Researcher: The target is a peptidase S26 domain-containing protein from Robiginitomaculaceae.

Target sequence: MFEIVKVRGMSMHPTLAPGDYLILTKARSQMKNLRAGFVVVVDHPKFGIIVKRIKSRGANHIRLIGDGTTSTDSDRLGDIPLSWIKGRVRLIITPKGIRRL

Starting nanobody, numbered sequentially: QVQLQESGGGSVQAGGSLRLSCVASGSISLILSMDWYRQAPGKQRELVAGILITGATRYGDFVKGRFTISRDNAKNTVYLQMDSLKPEDTAVYYCAAFILGDDGSEVDYWGHGTQVTVSS

Here is the predicted structure of the unmutated complex.
């Protein structure tokens, strides 16, 4: 039920940095309770694998935002179906240790 | 539901070497880190070495290149090669691990410790 994803890019800076690894969970309770503020990994058909923060949630979709100064606006990403979400990020492996989100 | 078991401790003369092992067993999905700590009588427990699931390692300042941490993922085992041992290294050495269990638990586990004694 866990997946590891490597951080590339700066869209989640300073929350995440290139070289960090993310531990994702797809556990039913984690996905059911997705809300604004959570960090997720999405497999986007246009943009590929992306890591963003949930800006808002509707019944069948979410809106995303990055934490960094150069991140893509939620308007450019549009509504994200829940089925595209690979998982919620709860643990981050940095070069120095393990951090919770 | 996870146990850590240390082995390889013992007595050695100054300048000698020992290799400690720690085996994790039980309901394990992922081991995120494994660390060695030590505690001498009357002193605080201190980090000796650690290794992350990524392979990144860290060492306490007093190690000064004398110890090497390594792992065997197939055996859920971490090793501490201790060379150039000094009487100051005399302590109980503890294995610790941050483990994701099969039940979804995220728990720090500790072993019971193994004695290392270095005589002058």
């Amino acid at each position: 039920m866990f997946e590891i994803v490597k951080v590339r890019g700066m869209s989640m800076h300073p929350t995440l940095a290139p070289g960090d690894y993310l531990i994702l969970t797809k556990a039913r309770s984690q996905m059911k309770n997705l809300r604004a503020g959570f960090v997720v990994v999405v497999d986007h058909p246009k943009f590929g694998i992306i890591v963003k923060r949930i800006k808002s949630r509707g019944a069948n979709h979410i809106r995303l935002i990055g934490d960094g100064t150069t991140s893509t606006d939620s308007d450019r990403l549009g509504d994200i179906p829940l089925s595209w979400i690979k998982g919620r990020v709860r643990l981050i492996i940095t070069p120095k240790g393990i951090r919770r989100l | 539901q996870v146990q850590l078991q240390e082995s390889g401790g013992g007595s050695v003369q100054a300048g000698g070497s020992l290799r400690l092992s720690c085996v994790a067993s039980g309901s394990i999905s992922l081991i995120l880190s494994m660390d060695w700590y030590r505690q001498a009588p009357g002193k605080q427990r201190e980090l000796v070495a650690g290794i992350l699931i990524t392979g990144a390692t860290r060492y306490g300042d007093f190690v000064k290149g004398r110890f090497t941490i390594s792992r065997d993922n197939a055996k859920n085992t971490v090793y501490l090669q201790m060379d150039s041992l000094k009487p100051e290294d005399t302590a109980v050495y503890y294995c610790a691990a941050f483990i994701l269990g099969d039940d979804g638990s995220e728990v720090d586990y500790w072993g019971h410790g193994t004695q290392v004694t270095v005589s002058s």

Modeller: Every structure and effect here is computed, not measured, and rests on how favorable the predicted interface looks.

Researcher: What does L30R do in the binder's CDR1?

Modeller: It is expected to hurt. The leucine only grazes the target's F2, and with arginine the binder has no reliable placement. So faint a contact does little to explain the loss.

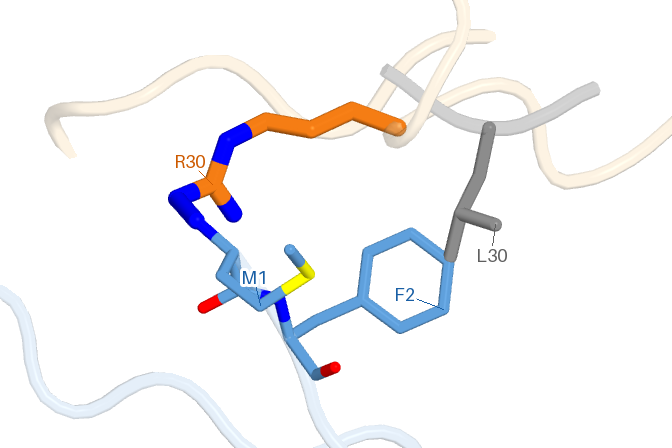
L30R near the target's M1 and F2, with the old side chain gray, the new one orange and target residues blue. In every panel, a dashed line is a polar contact in that particular model; a bond that most other predictions lack is treated as absent in the text.

Researcher: And L100Y, in CDR3?

Modeller: That should hurt too. The binder's L100 rests against the target's F2, while the tyrosine mutant finds no convincing pose. A larger, rigid ring with a hydroxyl may fit poorly there.

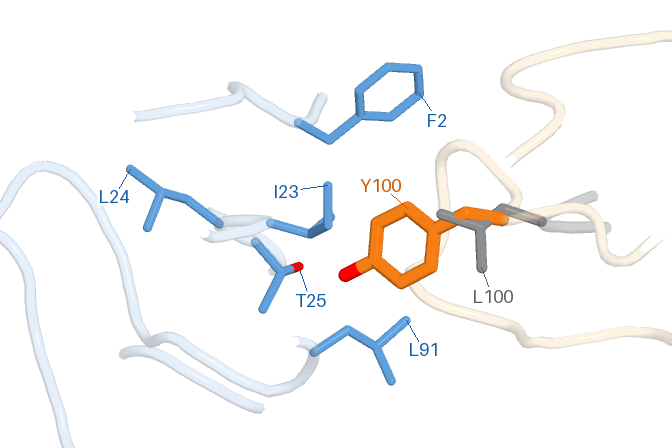
L100Y with the target's F2, I23, L24, T25 and L91.

Researcher: What about S29F in CDR1?

Modeller: No real change is expected. Serine touches the target's F2, and phenylalanine reaches I4 as well. But the pose shifts: binder E106 meets F2, while binder L52 leaves the target's I98 and binder T54 leaves its Y21 and I93. Gains and losses may cancel, and the parent stays.

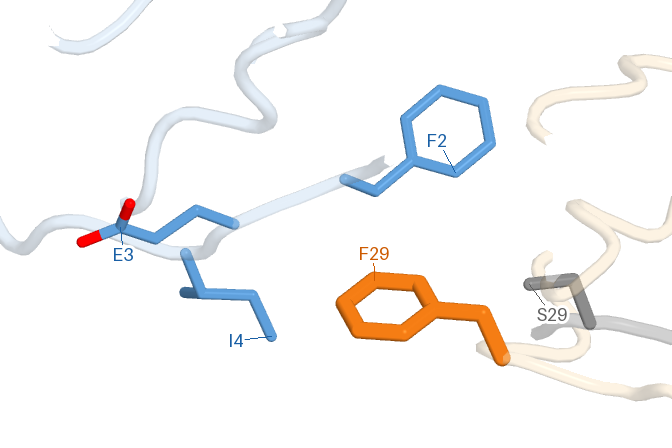
S29F with the target's F2, E3 and I4.

Researcher: Suppose CDR3 takes E106K.

Modeller: The charge reversal is expected to hurt. Glutamate forms salt bridges with the target's R90 and R100. Lysine would put a positive charge beside those arginines, a likely reason the pose becomes uncertain.

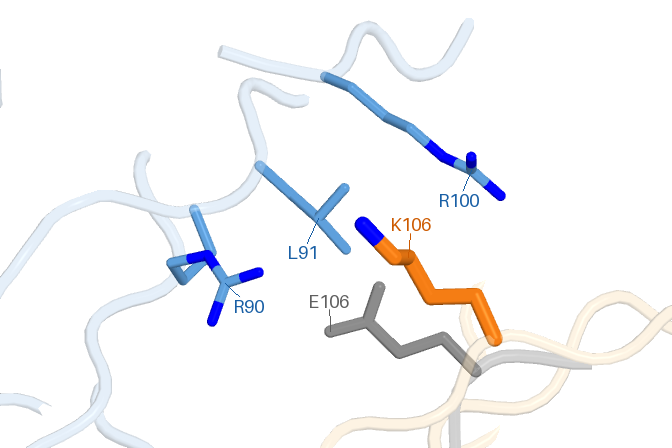
E106K with the target's R90, L91 and R100.

Researcher: How does R58D fare in CDR2?

Modeller: It is predicted to hurt. The arginine only brushes the target's K96, and although aspartate might seem a better partner for lysine, no dependable pose emerges. The contacts don't say why.

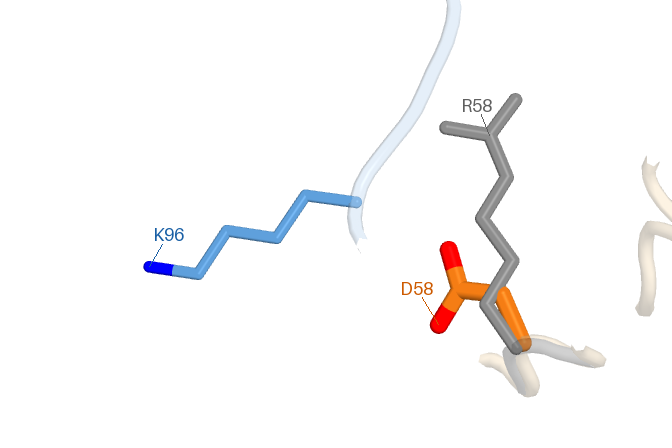
R58D near the target's K96, with the mutant laid onto the parent's pose.

Researcher: What if L52F in CDR2 comes with E106L?

Modeller: Together they are expected to hurt. Binder L52 lies against the target's G97 and I98, E106 pairs with its arginines, and the mutant has no clear placement. Crowding by the ring or removal of the charge could be responsible; the pair doesn't separate them.

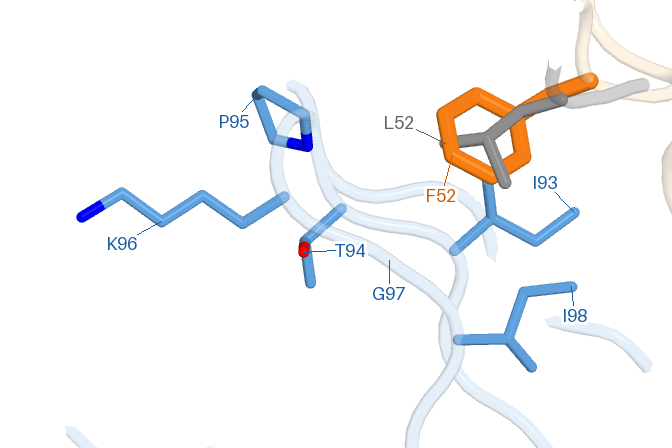
L52F with the target's stretch from I93 to I98.

Researcher: And L32I, in CDR1?

Modeller: This one is expected to help, and it becomes the parent. Leucine contacts the target's I23 and I98; isoleucine contacts L91 and I98. Branching closer to the backbone may suit these hydrophobic strand residues. Binder S29 leaves the target's F2, but binder I53 reaches I4, F98 reaches R100, and G104 makes a backbone hydrogen bond to R90.

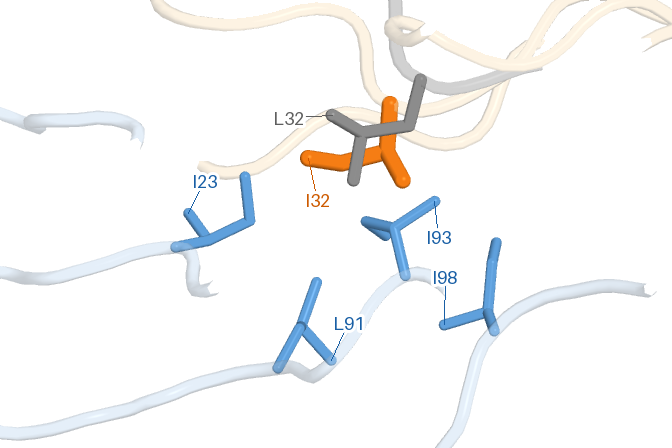
L32I with the target's I23, L91, I93 and I98.

Researcher: What comes of F98L with E106N, both in CDR3?

Modeller: The pair should help, so both carry forward. Binder L98 keeps the ring's contacts with the target's I98 and R100. N106 trades the salt bridges for a hydrogen bond to R100 and contact with L91, so a charge at 106 is evidently dispensable here.

Elsewhere, binder S29 regains the target's F2, L100 meets R90, and D103 makes a backbone hydrogen bond to Q30, while I53 loses I4. Neither mutation can be credited alone.

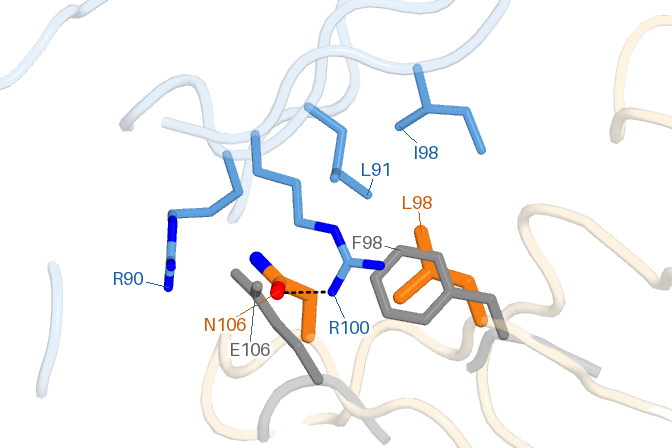
F98L and E106N with the target's R90, L91, I98 and R100.

Researcher: What happens with I32L on this parent?

Modeller: It is expected to hurt badly. Isoleucine now nestles among the target's I23, L91 and I98, and restoring leucine leaves no trustworthy pose. The two are equal in size and similarly hydrophobic, which points to shape.

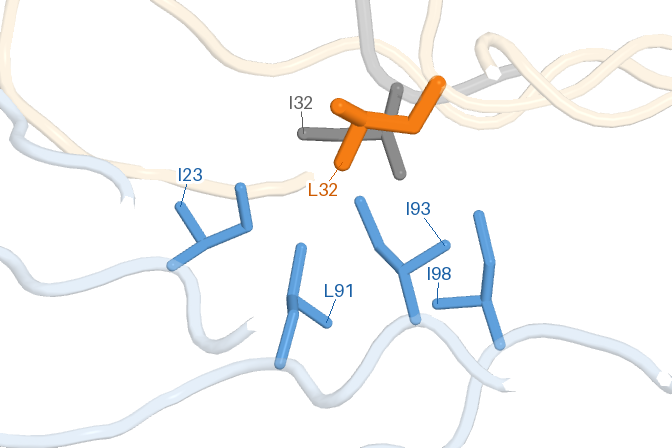
I32L with the target's I23, L91, I93 and I98.

Researcher: And I99V in CDR3?

Modeller: That looks neutral, and the parent is kept. Neither side chain touches the target consistently, which may be why trimming it matters little, although binder L52 loses a contact with the target's I93.

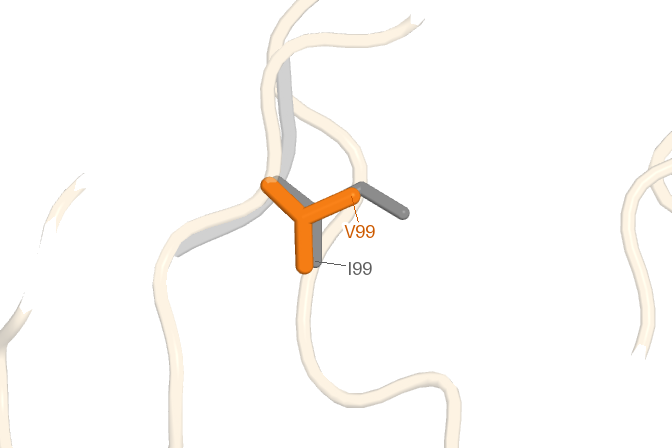
I99V, with no target residue close enough to be drawn.

Researcher: What about L98E?

Modeller: The prediction is that it hurts severely. Binder L98 sits against the target's I98 and R100, and the glutamate mutant lacks a credible pose. Despite the nearby arginine, this spot probably needs a nonpolar surface, which both phenylalanine and leucine offer. Burying a charge is costly.

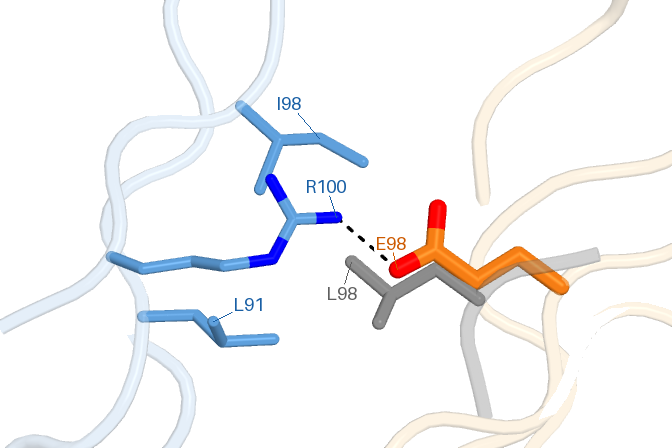
L98E with the target's L91, I98 and R100.

Researcher: How does T54I do in CDR2?

Modeller: It is expected to help, giving a new parent. Both residues touch the target's Y21 and I93, but isoleucine replaces the hydroxyl with more hydrocarbon, plausibly a better match for those side chains. Binder I53 regains the target's I4, while binder I32 loses I98 and L52 loses I93.

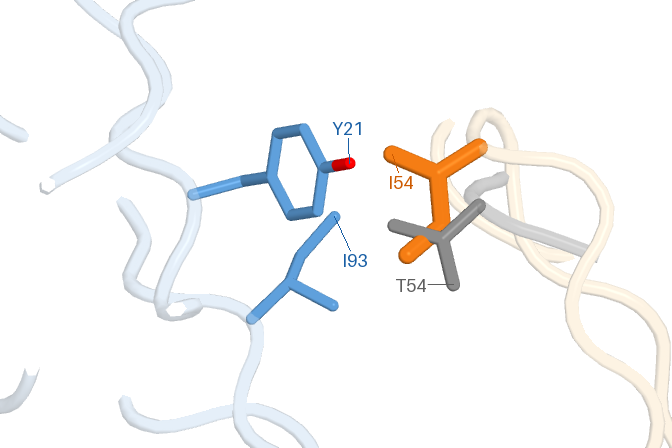
T54I with the target's Y21 and I93.

Researcher: And L30Y together with D108T in CDR3?

Modeller: That combination should hurt a great deal. Tyrosine keeps leucine's contact with the target's F2, but threonine hardly reaches R100, with which aspartate forms a salt bridge. Binder N106 picks up a hydrogen bond to R100, yet binder L98, L100 and D103 lose their contacts with the target's R100, R90 and Q30, respectively. The lost salt bridge is a suspect, though tyrosine may contribute.

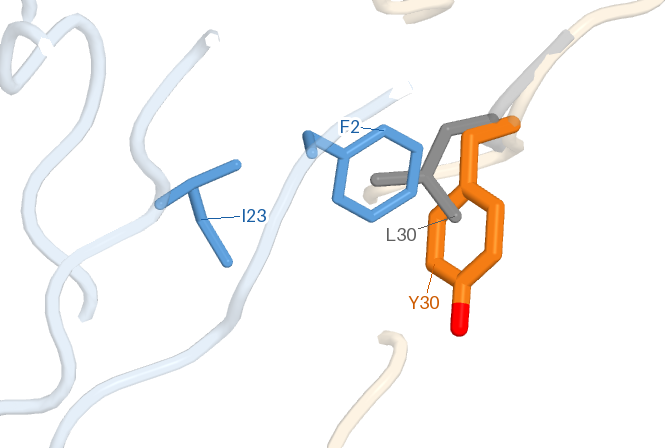
L30Y with the target's F2 and I23.

Researcher: What does L30R do on the current parent?

Modeller: This time it is expected to make little difference, and it isn't kept. Arginine holds the target's F2 and adds M1. Binder I32 and I53 also meet F2, and N106 hydrogen-bonds to the backbone of the target's R90. More contacts need not mean a better design. Since the same mutation hurts the starting design, its effect seems to depend on the surrounding interface.

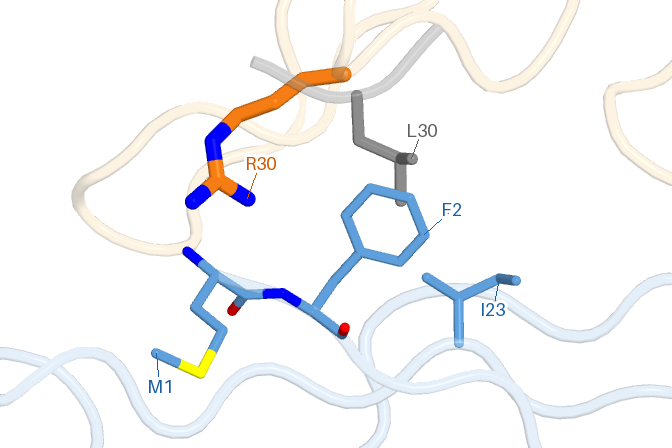
L30R with the target's M1, F2 and I23.

Researcher: And D108S by itself?

Modeller: It is expected to hurt sharply. The salt bridge to the target's R100 becomes a hydrogen bond. Binder N106 gains packing and a hydrogen bond with that arginine, while binder L98 loses touch with it. As with threonine, a neutral hydroxyl seems a poor substitute for the negative charge.

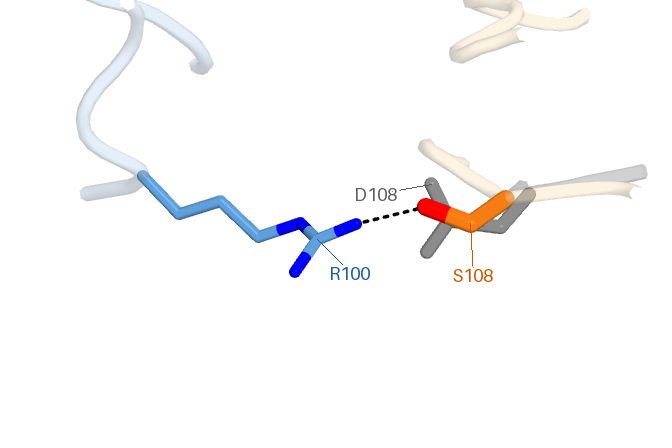
D108S with the target's R100.

Researcher: What about I32L with I54 in place?

Modeller: Again it should hurt badly. Isoleucine contacts the target's I23 and L91, and with leucine the binder has no settled position. The preference for isoleucine holds in each background compared.

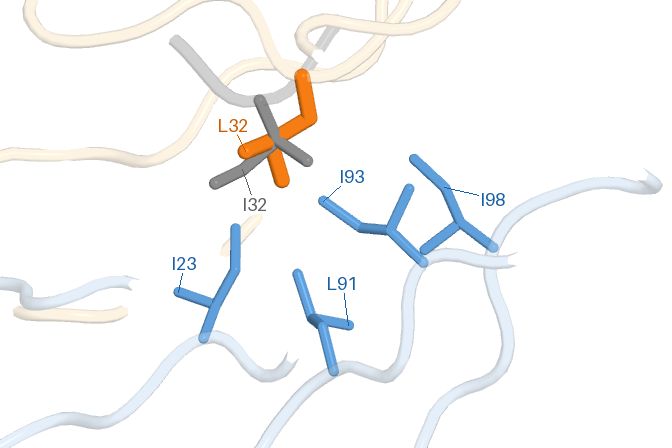
I32L with the target's I23, L91, I93 and I98.

Researcher: Which design comes out best overall?

Modeller: The one carrying L32I, T54I, F98L and E106N. It is predicted to be far better than the start, with moderate confidence in its interface.

Final sequence: QVQLQESGGGSVQAGGSLRLSCVASGSISLIISMDWYRQAPGKQRELVAGILIIGATRYGDFVKGRFTISRDNAKNTVYLQMDSLKPEDTAVYYCAALILGDDGSNVDYWGHGTQVTVSS

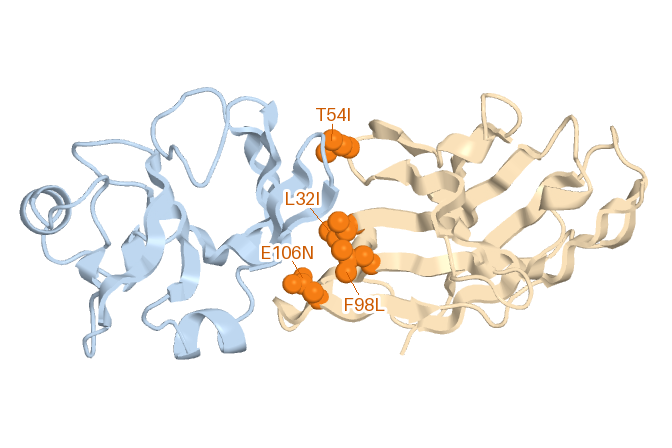
The whole final complex, with the target pale blue, the binder pale orange and side chains that differ from the start as orange spheres.

Researcher: What does this target want from a binder?

Modeller: The predictions favor aliphatic side chains against its hydrophobic strands. That means isoleucine at binder position 32 for the target's I23 and L91, isoleucine at 54 for Y21 and I93, and a nonpolar residue such as leucine at 98 for L91, I98 and R100. Binder L30, L52 and I53 cover the target's F2, I98 and I4, respectively.

They also favor aspartate at binder 108, paired with the target's R100. Neutral asparagine serves at 106 alongside L98. Binder L100 lies against the target's R90, while backbone hydrogen bonds link binder D103 to the target's S29 and Q30, and G104 to R90.

They argue against leucine at binder 32, glutamate at 98 and removing the charge at 108. Lysine at 106, tyrosine at 100 and aspartate at 58 also look unfavorable, at least in the starting design.